# Reshaping a nanobody's interface with ribosomal protein uS19c

The target was small ribosomal subunit protein uS19c: MSRSLKKIPFISLSLLTKIEKMNKIGSNRNIIITWSRSSTILPLMVGYTFAVYNGREHIPLLISDQMIGYKLGEFVQTRVYLGHTKTDKKSKR

The starting binder was a nanobody: QVQLQESGGGLVQAGGSLRLSCAASGTISSDYIMGWYRQAPGKERELVAGINSYGRTFYADSVKGRFTISRDNAKNTVYLQMNSLKPEDTAVYYCAVRELNPNRPREAYRYWGQGTQVTVSS

Predicted starting complex, target first:
């Protein structure tokens, strides 16, 4: 019938605080810097750009509505140069 | 497929200004970041400024207050207004687009322009 629900999705409190500050101040000029790859993407994050750490640098990532429920780290692969050789760009694009 | 055409680079004296343009042709998804990176000789490429499809902007600390990114909503064109230029801003500037693949949101597409040289003389 239904799957068991194991736990509430994790989100870093420091990340929530950053988003609330940006909304309160009305700032559209800041990227949200985070190391919290394990934080769950929530609806209030949609439309912001996050700088998500990949093990070497922070990668800019736009949060869209189809990403809600996934973790930030799922959209930023860890580390160096692998994407160049394994990306779809070797296809006819 | 997205193609990016940069313009506006050149030689300018310190304290001067330049305006870079990047026109995107082809189809871009509704969810993207357009922006500028730069690479000086012997250095790693660095993010300079960007604007996402929701209109939110961001800047490297080294250019805040001097550079302004903007977008013409009708043209898929972004501009980088560079004021108070310093010799340290000398680099090849690359336009870049990162867009989400709607069928595979974990696999973003990334496109680069050919680069335009900006040289700031003292």
């Amino acid at each position: 019938m239904s799957r068991s629900l194991k736990k509430i999705p994790f989100i870093s409190l420091s990340l929530l605080t950053k988003i609330e500050k940006m909304n309160k101040i009305g700032s559209n000029r800041n990227i949200i810097i985070t190391w919290s790859r394990s934080s769950t993407i929530l609806p209030l994050m949609v439309g912001y750009t996050f700088a998500v750490y990949n093990g070497r640098e922070h990668i800019p990532l736009l949060i869209s509505d189809q990403m809600i429920g996934y973790k930030l780290g799922e959209f930023v692969q860890t580390r160096v140069y692998l994407g160049h050789t394994k990306t779809d760009k070797k296809s006819k694009r | 497929q997205v193609q990016l055409q940069e313009s506006g680079g050149g030689l300018v004296q310190a304290g001067g200004s330049l305006r870079l343009s990047c026109a995107a042709s082809g189809t871009i998804s509704s969810d993207y970041i357009m922006g500028w990176y730069r690479q000086a000789p012997g250095k790693e490429r660095e993010l300079v400024a960007g604007i996402n499809s929701y209109g939110r902007t961001f800047y490297a600390d080294s250019v805040k207050g001097r550079f302004t990114i903007s977008r013409d909503n009708a043209k898929n064109t972004v501009y980088l207004q560079m004021n108070s230029l310093k010799p340290e801003d000398t680099a090849v500037y690359y336009c870049a687009v990162r867009e989400l693949n709607p069928n595979r949101p974990r696999e973003a597409y990334r496109y680069w322009g050919q680069g335009t040289q900006v040289t700031v003389s003292s």

Residues are numbered sequentially along each chain. All structures and binding effects here were computed rather than measured, and may be mistaken.

The site centered on two target strand segments, G47 to T49 and P60 to L62. Of the binder's three recognition loops, CDR1 rested on the second segment, while CDR2 touched both and reached the target loop from N28 to I31. CDR3 met the target's helical E74 and F75, and binder framework residue E44 formed a salt bridge with target R56.

Each step changed the best design so far, called the template, and was compared with it.

## CDR2 and the target strands

For S53W with R56I, the predicted effect was a large decrease in binding. Binder S53 had grazed target L62, while binder R56 had lain against target N28, G47 and Y48 and hydrogen-bonded to the G47 backbone. Isoleucine's side chain cannot donate that bond, and tryptophan adds considerable bulk. The variant could not be placed reliably, leaving its contacts unknown.

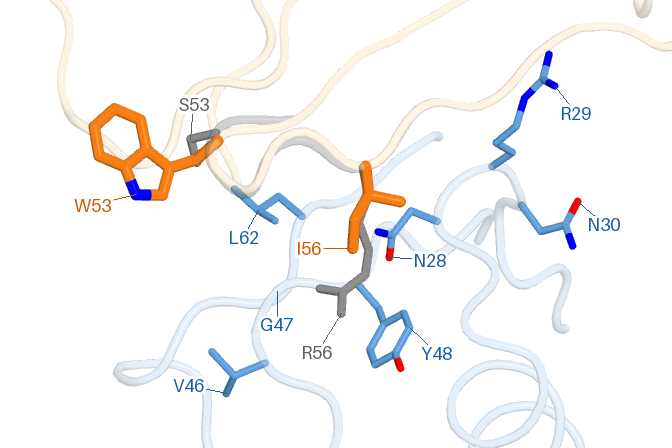
R56I and S53W overlaid on the template's pose near target N28, G47 and L62, with old side chains gray, new ones orange and target residues blue. In every panel, a dashed line is a polar contact in that particular model; the text follows the consensus of the predictions, so the two can differ.

R56W with L100M seemed to hurt predicted binding badly. Binder L100 had only brushed target L62, S64 and M67, so the loss of arginine's contacts was the likelier cause. Tryptophan can donate a hydrogen bond but lacks arginine's flexible reach, and no dependable complex emerged.

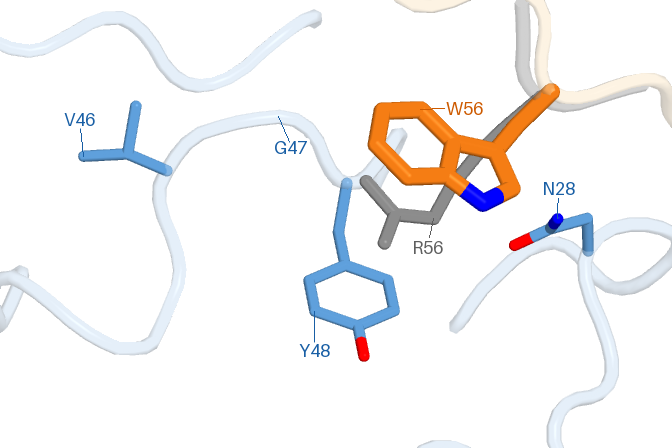
R56W overlaid on the template's pose beside target N28, V46, G47 and Y48.

Following N52K, the binder was predicted to bind far less tightly. Binder N52 had hydrogen-bonded to target T49 and the G47 backbone while resting on L62. With lysine, the binding position became uncertain, suggesting that a long, charged side chain could not stand in for a compact amide so close to the strand.

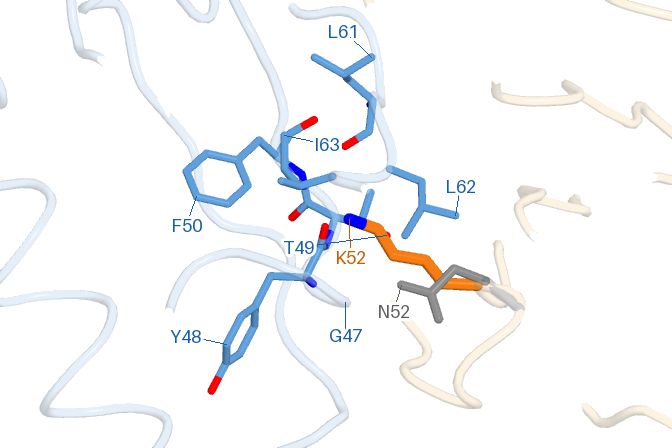
N52K overlaid on the template's pose near target G47, T49 and L62.

The S53N variant's computed affinity fell sharply. Serine's faint contact with target L62 did not explain this, and the variant had no trustworthy pose to inspect. Perhaps the loop needed a very small residue here to hold its shape.

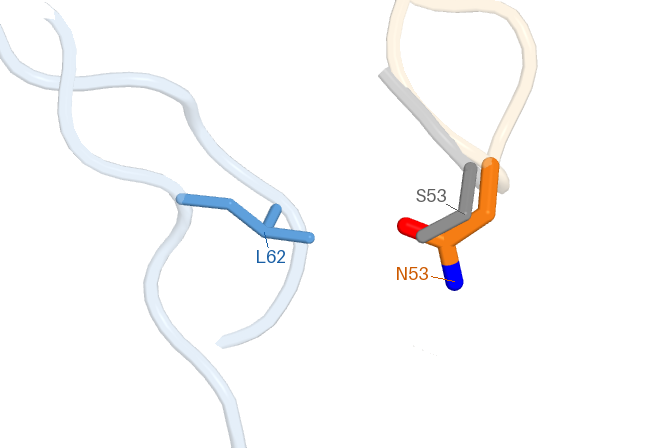
S53N overlaid on the template's pose beside target L62.

Following R56K with P105T, the modelled complex showed severely impaired binding and no settled arrangement. Lysine kept the positive charge but lacked the flat guanidinium group that may have suited target G47 and Y48. Binder P105 had only skimmed target F75, though removing a proline could also have loosened CDR3.

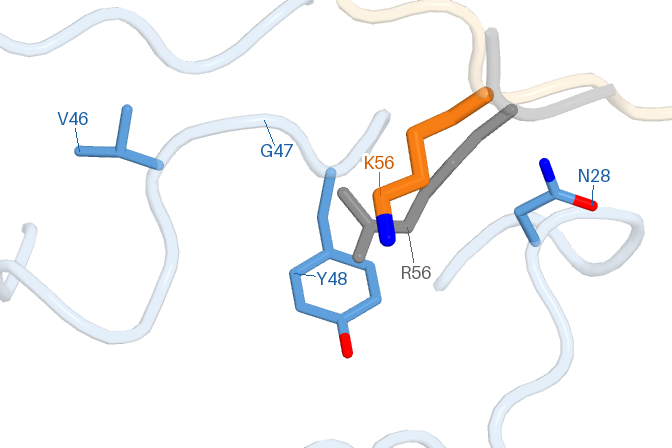
R56K beside target N28, V46, G47 and Y48.

## The strands and the neighboring target loop

The I33L and T57Y variant was predicted to be a stronger binder than the template. Binder position 33 went from touching target P60, L61 and L62 to touching T49 and P60. Binder Y57 kept threonine's backbone-to-backbone hydrogen bonds with target N28 and N30 and added packing against N28 and R29, plausibly through its broad ring. Elsewhere, binder L47, L100 and R110 gained contact with target P60, M67 and D88, respectively. Both changes entered the template, their separate contributions unknown.

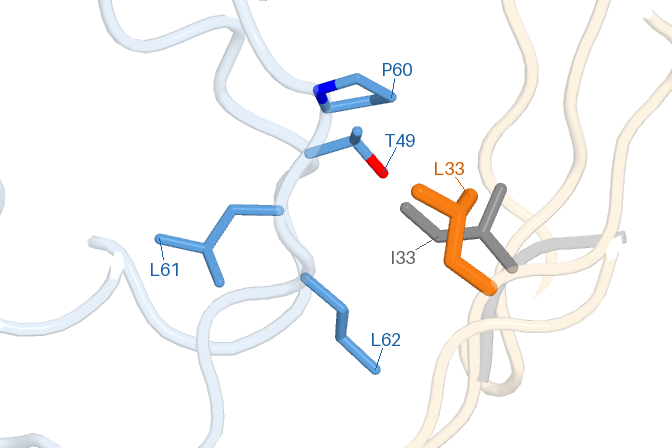
I33L among target T49, P60, L61 and L62.

For R56L with L100I, the computed result was a steep drop in binding. Leucine offered no side-chain donor for the target G47 backbone, and branching closer to the backbone at binder position 100 may have disturbed its contact with target M67. No reliable structure was available to separate these effects.

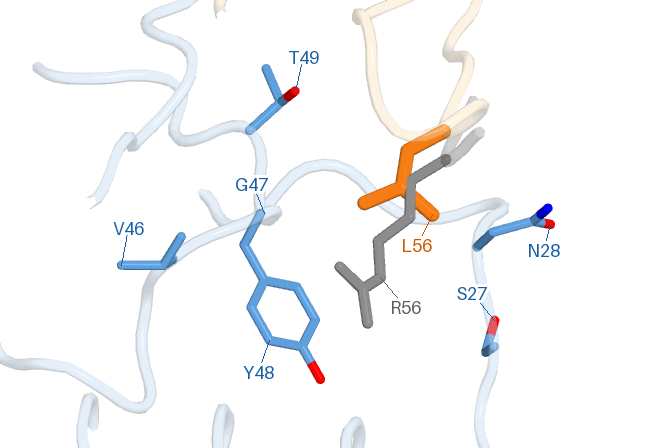
R56L near target N28, G47, Y48 and T49.

N52Y with F58Y appeared very damaging to predicted binding. A bulky ring replaced the amide bonded to target G47 and T49, while binder F58, which had leaned on target I31 and T49, acquired a polar hydroxyl. Either could explain why the variant found no convincing placement.

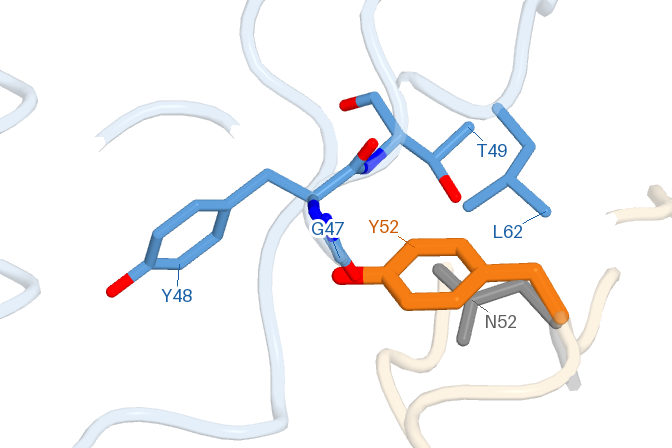
N52Y overlaid on the template's pose near target G47, Y48, T49 and L62.

## CDR3, the target helices and the tail

Following N101A with R110Y, the binder was expected to bind more tightly. Binder R110 gave up its salt bridge, backbone hydrogen bond and packing with target D88, and tyrosine only brushed target I59, K89 and S91. Binder position 101 went from no stable contact to grazing target Q66. Meanwhile, binder D31 and the backbone of binder N103 gained hydrogen bonds to that glutamine, so the benefit may have been indirect. Both changes were carried forward.

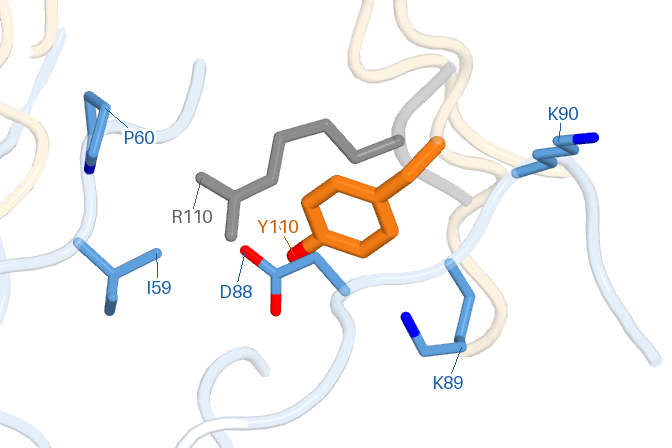
R110Y near target I59, D88 and K89.

The N52Y and R98W variant's predicted affinity decreased greatly, and its pose was unresolved. Binder R98 had touched target L61 and hydrogen-bonded to the F75 backbone. This step therefore replaced two hydrogen-bonding side chains with large rings, which probably could not reproduce their geometry.

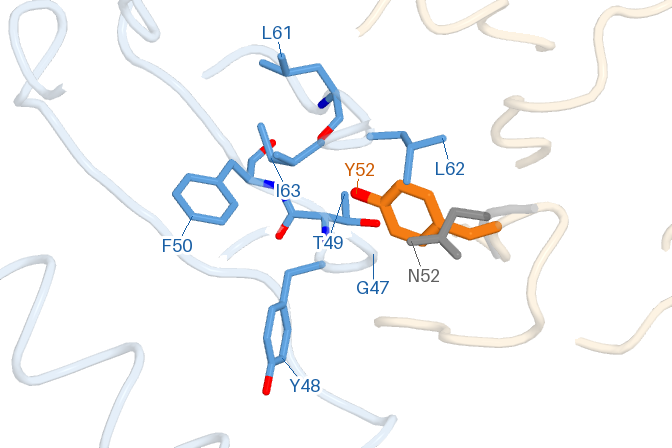
N52Y overlaid on the template's pose among target G47 to F50 and L61 to I63.

Following N103H, the modelled complex showed essentially unchanged binding. The pose shifted, but histidine kept the hydrogen bond to target Q66. That bond came from the binder's backbone, which may explain why the swap was tolerated. The template retained N103.

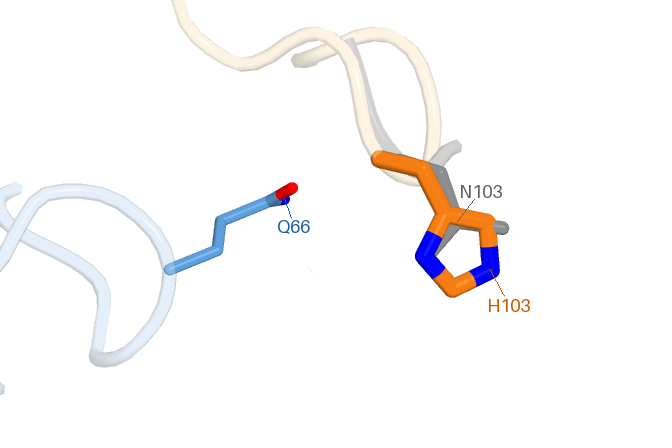
N103H beside target Q66.

The Y32R and Y110H variant was predicted to be a far weaker binder than the template. Both positions made only light contact before and after: binder 32 with target L62, and binder 110 mainly with the target's tail. The damage may have come from losses elsewhere, as binder D31 and N103 no longer hydrogen-bonded to target S64 and Q66, and binder L33 lost its packing against target L61.

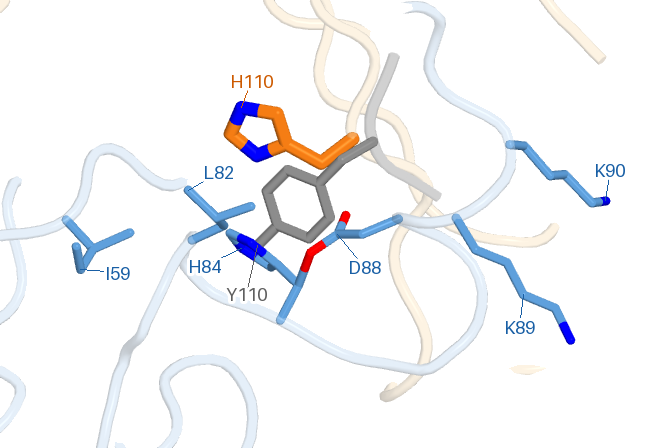
Y110H near target I59, D88, K89 and K90.

## Around target R29

For Y59E, the predicted effect was an increase in binding. Binder Y59 had made no lasting contact, whereas glutamate formed a salt bridge with target R29. Because this change came alone, the gain could be assigned to it, most likely through the new charge pair. E59 joined the template.

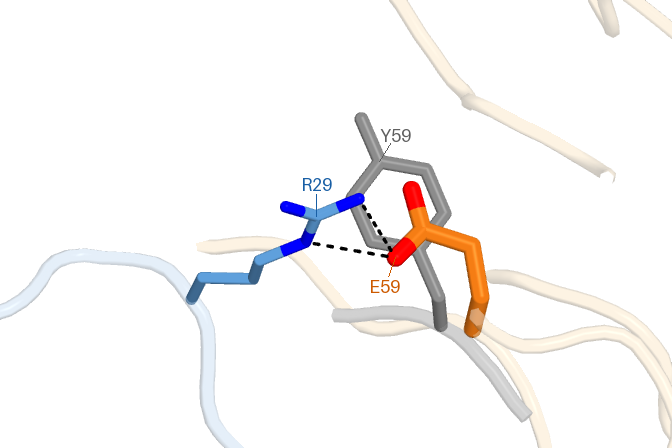
Y59E beside target R29.

Y57L with A108V seemed to hurt computed binding. Leucine kept the backbone bonds and contact with target R29 but lost tyrosine's packing against target N28. Binder V108 just reached target T87, where alanine had lacked a steady partner. The pose also shifted: binder Y54 gained contacts with target S64 and D65, but binder E44 lost its salt bridge to target R56.

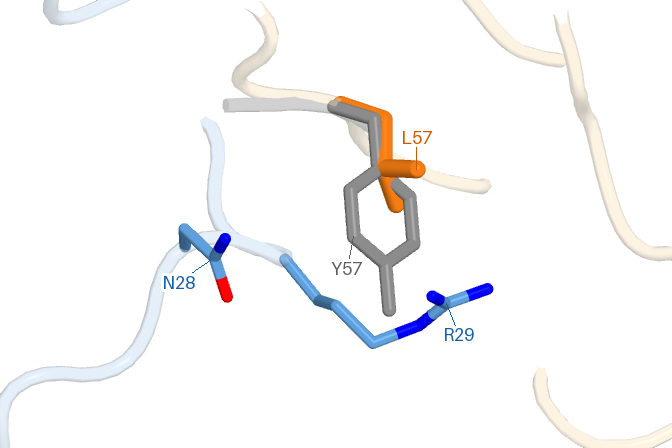
Y57L beside target N28 and R29.

## CDR3 and the central packing surface

Following P102D with Y109R, the binder was predicted to bind about as tightly as the template. Binder position 102 still grazed target Q66, position 109 lost faint contacts with target K90 and S91, and binder P105 gained packing against target F75. Little seemed to depend on these contacts, and neither change was kept.

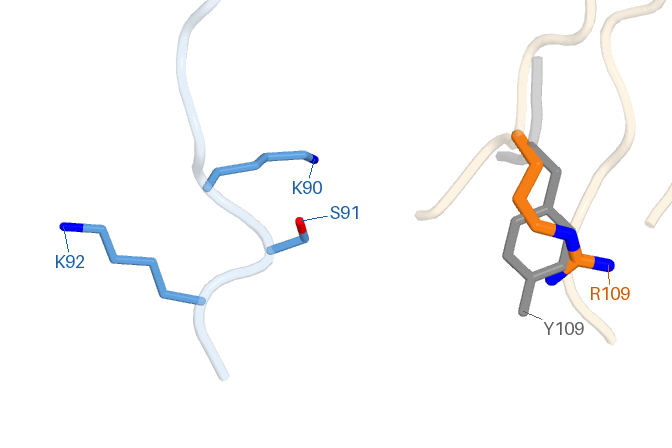
Y109R near target K90, S91 and K92.

The F58V and Y110W variant's modelled affinity dropped steeply, with no credible bound arrangement. Valine may have been too short to cover target I31 and T49 as phenylalanine had. Tryptophan also added bulk where binder Y110 had only skimmed target K89 and K90.

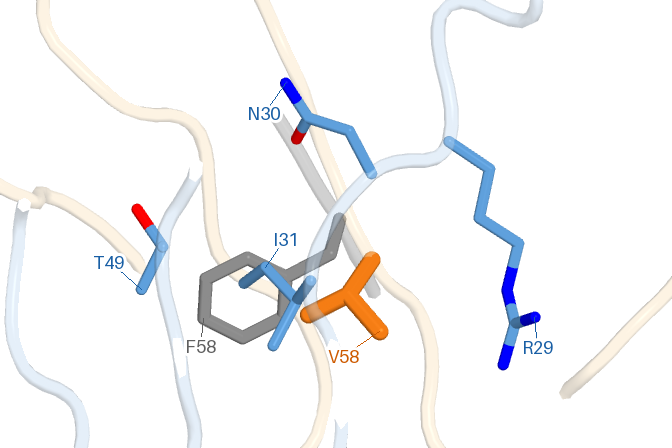
F58V near target R29, N30, I31 and T49.

Following L33F with P105W, the predicted complex showed impaired binding. Binder F33 kept target T49 and P60 but lost L61, while position 105 traded target Q66 for F75 and stayed against Y70. The larger rings may have forced the accompanying shift in pose, in which binder R98 gained a hydrogen bond to the target P60 backbone. Binder D31 escaped the like charge of target D65 but lost its bonds to S64 and Q66.

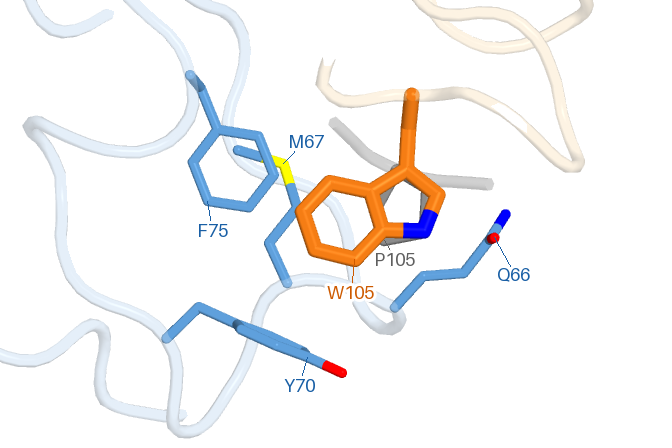
P105W among target Q66, M67, Y70 and F75.

The Y54L and Y109K variant was computed to be a much weaker binder than the template, and could not be positioned with confidence. Binder Y54 had covered target V46, G47 and L62, a surface that may suit a flat ring better than branched leucine. Binder Y109 had merely grazed target K90 and S91 and had tolerated arginine, making Y54L the likelier cause.

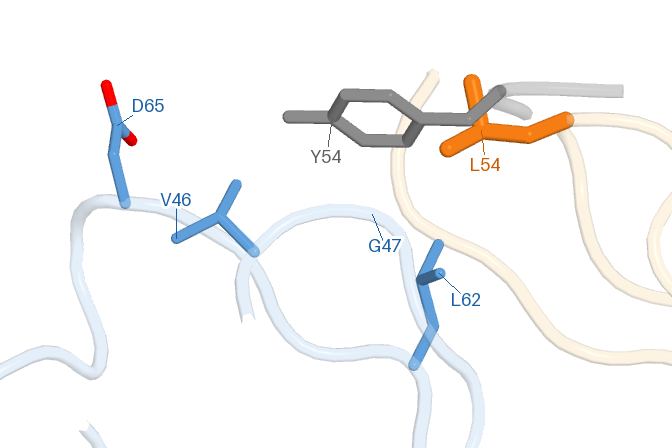
Y54L near target V46, G47, L62 and D65.

## What this site wants from a binder

The best design carried I33L, T57Y, Y59E, N101A and R110Y, with a confidently modelled interface and far better predicted binding than the start: QVQLQESGGGLVQAGGSLRLSCAASGTISSDYLMGWYRQAPGKERELVAGINSYGRYFEADSVKGRFTISRDNAKNTVYLQMNSLKPEDTAVYYCAVRELAPNRPREAYYYWGQGTQVTVSS

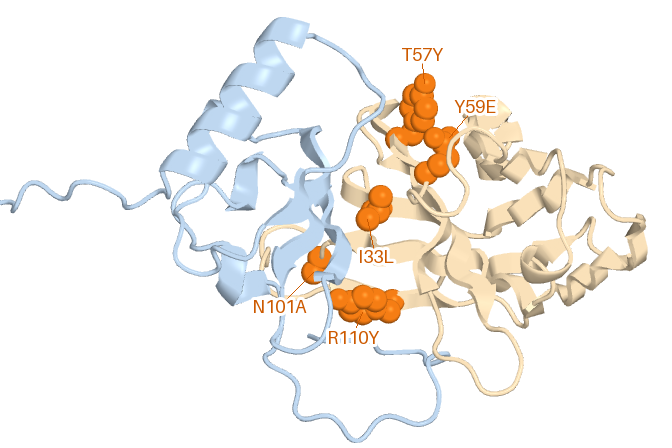
The whole final complex, with the target pale blue, the binder pale orange and side chains that differ from the start as orange spheres.

Against the target strands, the predictions favored a compact hydrogen-bonding amide at binder position 52, a small serine at 53, aromatic rings at 54 and 58, arginine at 56 and leucine at 33. At the neighboring target loop, they favored tyrosine at binder 57 and an acidic residue at 59, facing target R29. Of these positions, only 52, 53 and 59 were changed alone; the other preferences were inferred from paired changes.

Toward the helices, the favored design kept hydrogen bonds from binder D31 and N103 to target Q66 and from binder R98 to target F75, plus a salt bridge between binder R106 and target E74. Alanine at binder 101 and tyrosine at 110 were favored as a pair, despite little direct contact.

The predictions argued against enlarging binder 52 or 53, replacing binder R56, removing the rings at 54, 57 or 58, or adding bulk at 33 and 105 together. Overall, they favored preserving CDR2's close fit to the strands while adding packing and complementary charge at its edge.